Minibinder design against a Bacteroidota Nudix hydrolase domain-containing protein

The target was a Nudix hydrolase domain-containing protein from Bacteroidota.

Target sequence: MTKRFNIRVYALISNGAGEILVSDEMRHGRAFTKFPGGGLEWGEGLKTALERELMEELGLACQVGRLFYVNDFFQASAFRAEDQLLSFYYEASTIDPSGIPATQHAYPLLEEGEKFRWLEVKTIRPEMFTFPIDQVVAAMLRSQPE

Starting binder: SLNEDLESVNVNIYFDDDDDEPEVNVLFFGEDYPFVSVETFELTEEEIEELLEDLENRLGGFEVILVRELQEDPDFLMIHISFRRVR

Co-folded model of the target and the binder:
Amino acid sequence: MTKRFNIRVYALISNGAGEILVSDEMRHGRAFTKFPGGGLEWGEGLKTALERELMEELGLACQVGRLFYVNDFFQASAFRAEDQLLSFYYEASTIDPSGIPATQHAYPLLEEGEKFRWLEVKTIRPEMFTFPIDQVVAAMLRSQPE
Amino acid sequence: SLNEDLESVNVNIYFDDDDDEPEVNVLFFGEDYPFVSVETFELTEEEIEELLEDLENRLGGFEVILVRELQEDPDFLMIHISFRRVR
């Protein structure tokens, strides 16, 4: 059993109307909701990895800004028990938020795939997110002053 | 630091077929959902049942509002249980 660190990078993308972008996914029969992003690959810096993930997921170039949060507690991956997560959350933006492929879809998703939606920050709740570190970030976003 | 100021508690349990003591991650949130703290335990199945019973049986004054399962590996299961304070 090989223990390893799994470094994740996620984006907090605002549309300027008090909403944050979230991802609804269906994989292998399980639906979940999280922030956009993914894994760091060998040879990448954290911001470069996030830029790559956002291009892959959104089809848009996004500008990665300041670091918002990194979990400071132990967290095992929900997908691989041997992985210990370190998850970095960055503020991010694009010139044109209306170009982001967000939809008004039903969730949880019923078919394999990934869709994005805008979520109102004033009513965000930790339990809207499937994974513990995202739940912490949701609480932090809810608690921010305007 | 735990009781009267808390609004919700999220319990995440990670079961591995080869592990008798699942990892349990407990997230505490206060009124209006500021994050308060996290505690991580390795608990037996019996201890997990006791924790959930203590939360639900009003020692903490909470009720279950959500149960979610995630399993992509047949040997590994995550369960997420959210509790909210009973008014």

All structures and changes in binding described here were computed, and none was measured in the lab.

1. L27Y, F29Y and Y33R together scored far below the starting design, which remained the incumbent. On the binder's second and third strands, L27 had touched target P132, F29 target P126, Q135 and A139, and Y33 target R125, P126 and R142. The variant could not be placed reliably. Added hydroxyls may have suited the nonpolar contacts poorly, or target arginines may have repelled the new arginine.

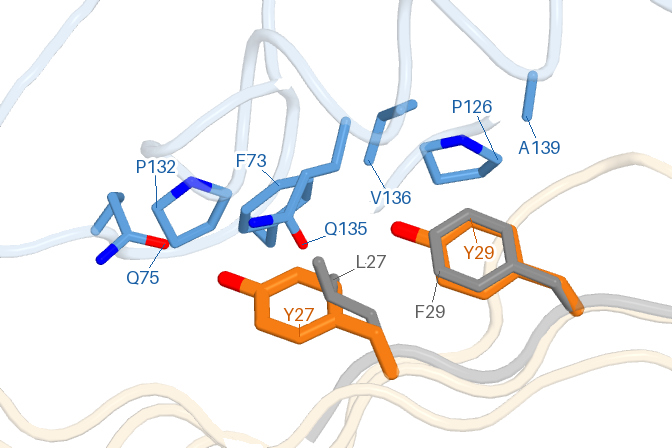
F29Y and L27Y overlaid on the earlier pose near target P126, P132 and Q135, with old side chains gray, new ones orange and target residues blue. Dashes in these pictures mark polar contacts in a single prediction; the text counts only contacts that most of the models share.

2. F35Y with L70M was predicted to be neutral and was not kept. On binder strand 3, tyrosine lost the phenylalanine's contact with target V136. On strand 4, methionine retained target R30, F79 and F131 and added F32, so a loss and a gain may have cancelled.

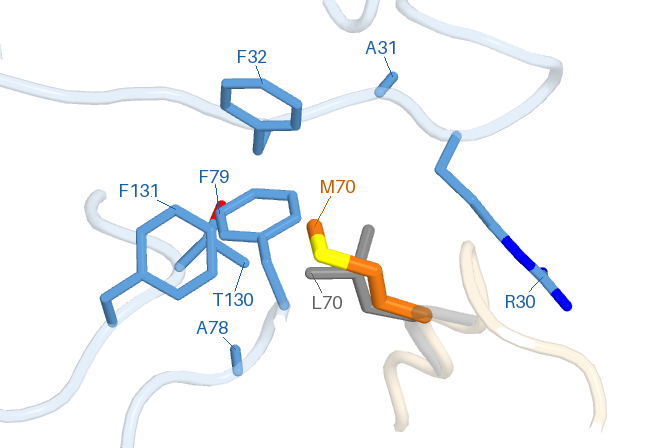
L70M beside target R30, F32, F79 and F131.

3. N10H scored level with the incumbent and was set aside. This strand 1 position exchanged a hydrogen bond to target Q135 for packing against target P126 and E127, apparently an even trade.

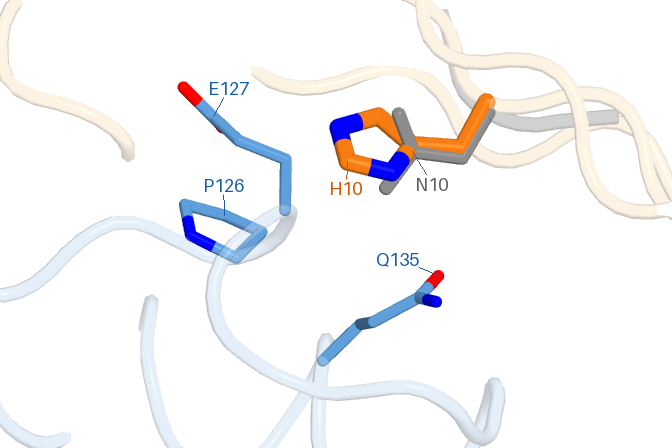
N10H with target P126, E127 and Q135.

4. N12F with I65N scored above the starting design and became the incumbent. On strand 1, binder N12 had touched only target P132, whereas phenylalanine also reached F131 and Q135. Position 65, on strand 4, lost its contact with target E127, which gained hydrogen bonds from binder S8 and N10. An aromatic ring covering a largely nonpolar patch was a plausible source of the gain, though this step did not isolate it.

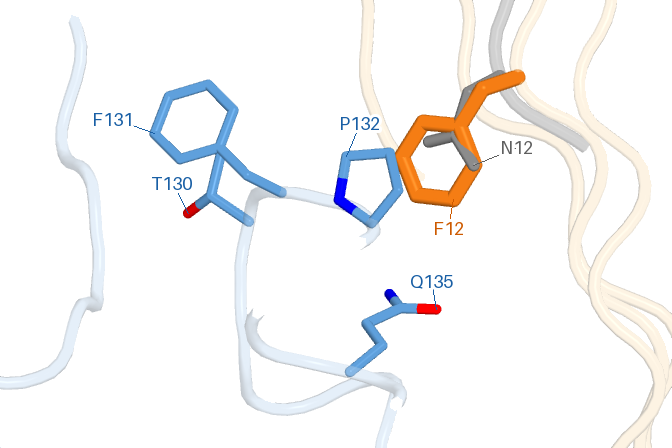
N12F against target F131, P132 and Q135.

5. M78L gave a poorer predicted binder and was dropped. The strand 5 methionine had grazed target A78, T130 and F131, while leucine rested against F131 alone. A flexible, unbranched chain may have fitted this surface more easily.

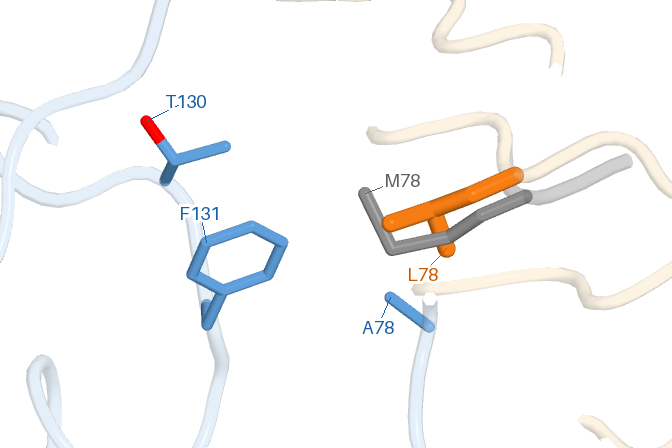
M78L near target A78, T130 and F131.

6. P34G was predicted to be beneficial and was carried forward. The strand 3 proline had lain against target S143, while glycine only brushed A139 and S143. Nearby, binder D32 gained a salt bridge and a backbone hydrogen bond to target R142, and binder Y33 reached target R125. Removing the rigid proline probably let these neighbors settle against the arginines.

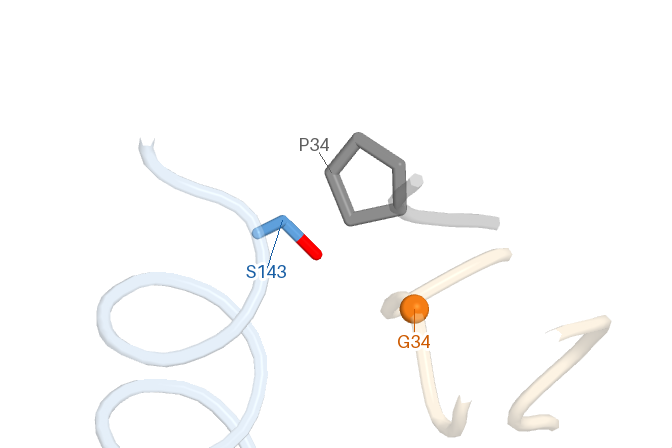
P34G beside target S143, with the old binder overlaid on the new pose.

7. Y14L with F76M scored about the same as the incumbent, which stood. On strand 1, leucine gave up the tyrosine's hydrogen bond to target Q75 and lay against target A76 and A78. On strand 5, methionine kept target A78 and A81 and exchanged S77 for F79 and R80. The new packing may have offset the lost bond.

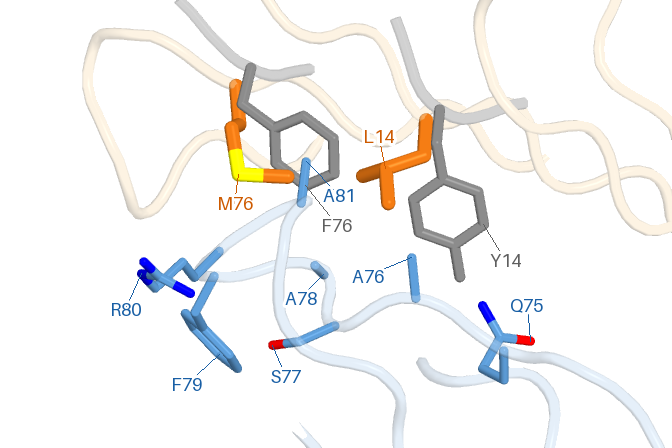
F76M and Y14L along the target segment from Q75 to A81.

8. F12Y, F29H and F76Y were predicted to be strongly deleterious as a set and were discarded. Binder F12 had covered target F131, P132 and Q135, F29 target P126, Q135 and A139, and F76 target S77, A78 and A81. No dependable pose emerged. Each substitution made a ring more polar, which may have raised the cost of burying it.

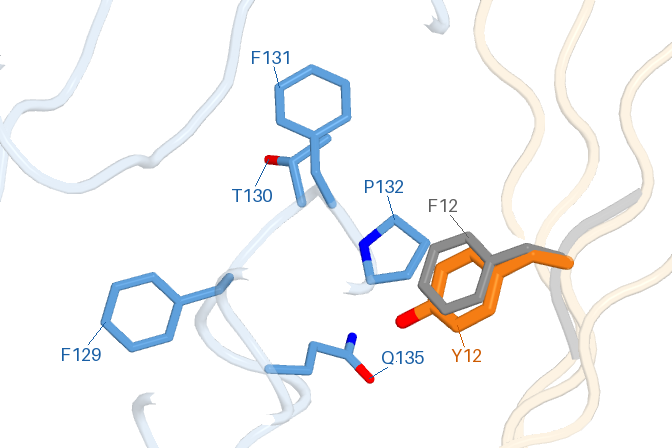
F12Y overlaid on the earlier pose near target F131, P132 and Q135.

9. F12N with V86I scored far below the incumbent and was not kept. Asparagine still touched target P132 and hydrogen-bonded to target Q135, but no longer reached F131. Binder loop position 86 made no lasting contact with either side chain. Losing the ring was therefore the likelier cause, suggesting that a hydrogen bond could not replace its packing.

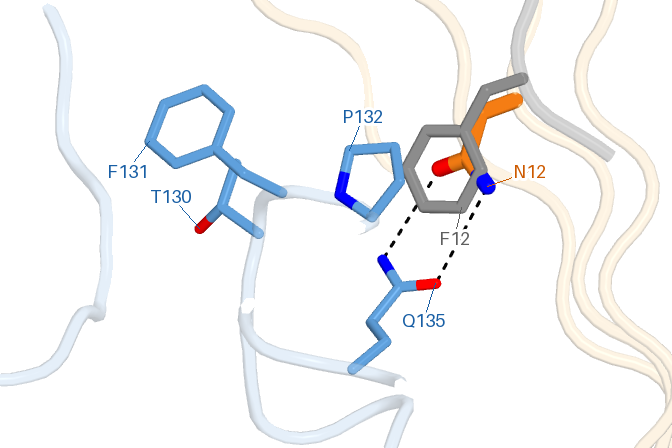
F12N with target F131, P132 and Q135.

10. L27Q alone made a much poorer predicted binder and was dropped. Glutamine preserved the leucine's contact with target P132 and even hydrogen-bonded to its backbone, but binder D32 lost its bonds to target R142. Burying an amide in place of a hydrocarbon probably cost more than the new bond returned.

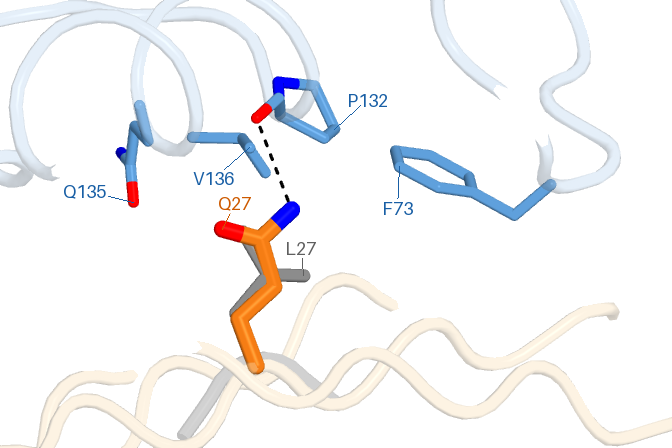
L27Q among target F73, P132, Q135 and V136.

11. E56R, R58S and L70I together scored above the incumbent and were all adopted. Binder positions 56, in the helix, and 58, in a loop, had no stable target contact before or after. Position 70 kept target F131 and traded R30 for F32. Binder E72 gained a salt bridge to target R27, and binder F76 reached target F79 and R80. Isoleucine may have reseated this region, although indirect effects of the other substitutions could not be excluded.

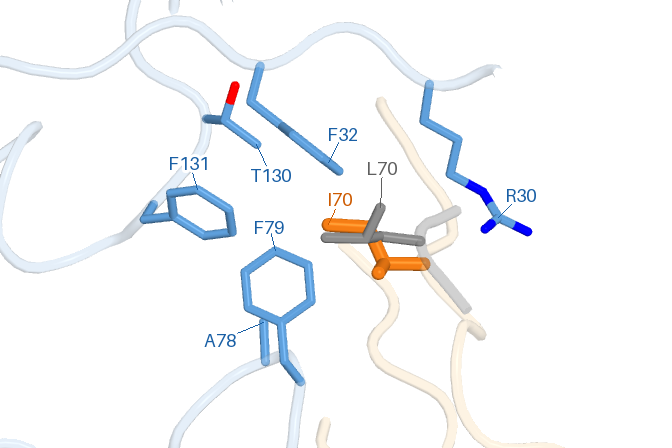
L70I near target R30, F32, F79 and F131.

12. E4Y, N25Q and N65I yielded a better predicted binder, the new incumbent. On strand 2, glutamine kept the hydrogen bond to target Q75, lost one to the backbone of target F74 and reached target P132, plausibly through its extra methylene. The restored I65 lay against target E127, as did binder L66, while binder S8 and N10 lost their bonds to it. Loop position 4 remained without a persistent contact. The substitutions' individual contributions were unresolved.

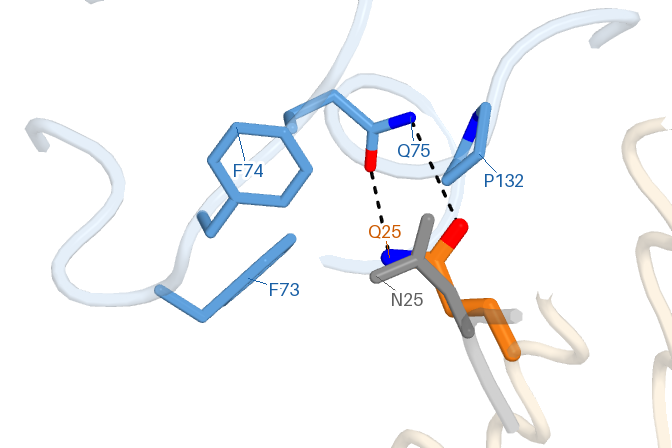
N25Q with target F74, Q75 and P132.

13. Y14E with H80Y scored far below the incumbent and was discarded. Binder Y14 had hydrogen-bonded to target Q75, and H80, on strand 5, to target Q135. The variant's placement was uncertain. Since step 7 had tolerated losing the Q75 bond, the added charge or the bulkier ring at 80 seemed the likelier cause.

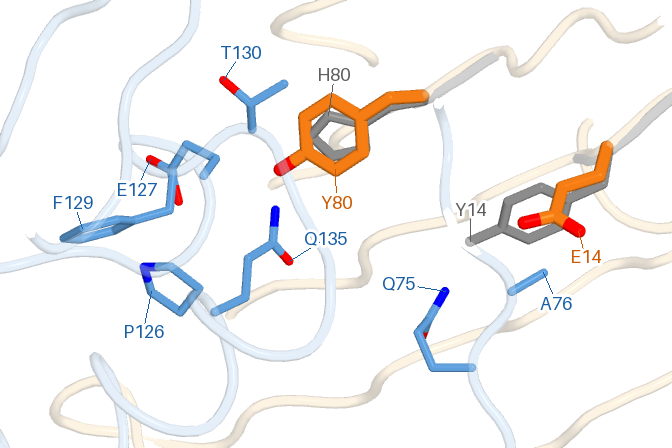
H80Y and Y14E overlaid on the earlier pose near target Q75, E127 and Q135.

14. Y4E with Q25N was predicted to be strongly deleterious, so the incumbent stood. These reversions left no trustworthy pose, but indicated that I65 alone did not account for step 12. Binder Q25 had bridged target Q75 and P132, making its shortening the more obvious explanation, though the charge at position 4 could also have mattered.

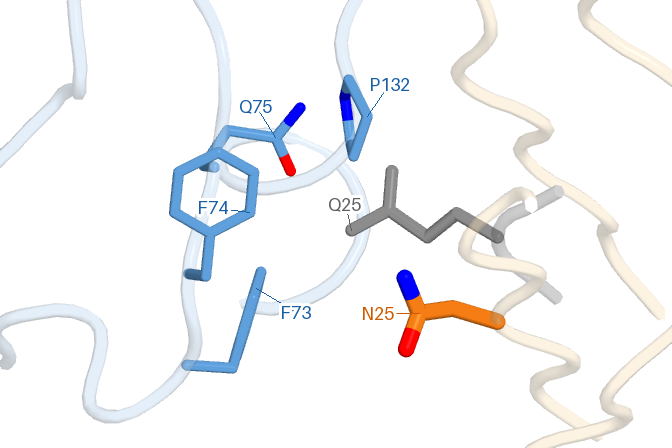
Q25N overlaid on the earlier pose near target Q75 and P132.

15. D32R, G34L and I65S produced a far poorer predicted binder and were not adopted. Binder loop residue D32 had paired with target R142, G34 had skimmed target A139 and S143, and I65 had touched target E127. With no reliable pose, charge repulsion at 32, crowding at 34 and lost packing at 65 all remained possible causes.

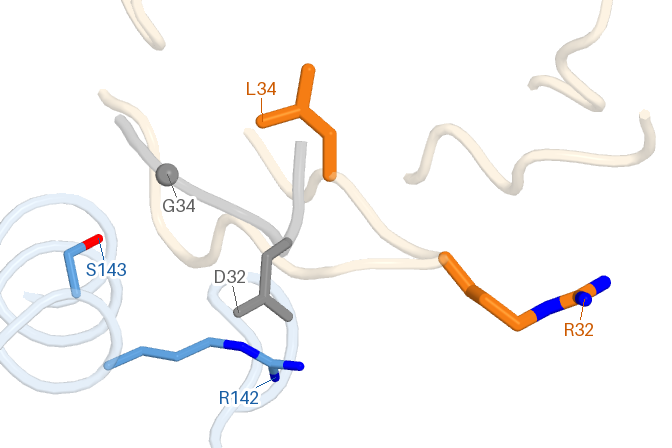
D32R and G34L overlaid on the earlier pose beside target R142 and S143.

16. F12N, Q25N and I70L scored far below the incumbent and were dropped. Binder position 12 lost target F131 and Q135, position 25 kept its bond to target Q75 but lost P132, and position 70 exchanged target T130 for R30 and F131. Thinner packing around target P132 would fit both this result and steps 9 and 14.

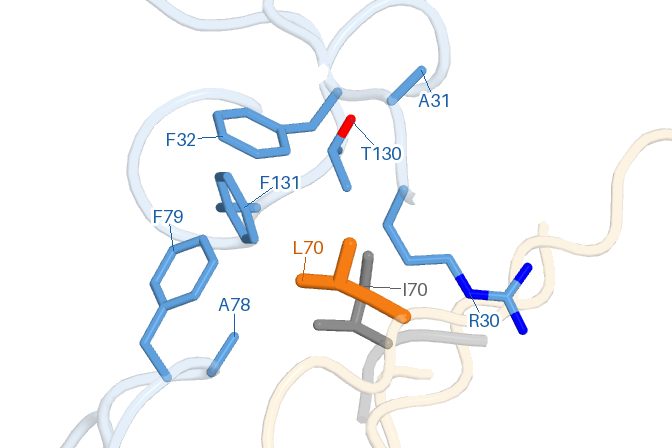
I70L among target R30, F79, T130 and F131.

The best design came from step 12 and scored far above the start, with a confidently predicted interface. It carried E4Y, N12F, N25Q, P34G, E56R, R58S and L70I.

Final binder: SLNYDLESVNVFIYFDDDDDEPEVQVLFFGEDYGFVSVETFELTEEEIEELLEDLRNSLGGFEVILVREIQEDPDFLMIHISFRRVR

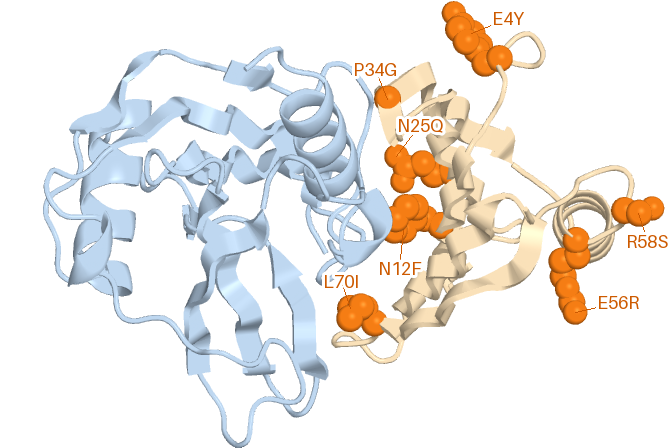
The final complex, with the target pale blue, the binder pale orange and side chains that differ from the start as orange spheres.

The predictions favored a binder sheet that laid nonpolar side chains over target P126, F131 and P132: phenylalanine at 12 and 29, leucine at 27 and methionine at 78. Around that core, they favored binder Q25 bonding to target Q75, H80 to target Q135 and an acidic D32 to target R142, with glycine at 34 and isoleucine at 70. Of these, only positions 27, 34 and 78 were tested singly. The predictions disfavored glutamine at 27, leucine at 78 and proline at 34, along with combinations that made 12 or 29 more polar, shortened 25, or introduced glutamate at 14, tyrosine at 80 or arginine at 32. New hydrogen bonds did not appear to compensate for a more polar core.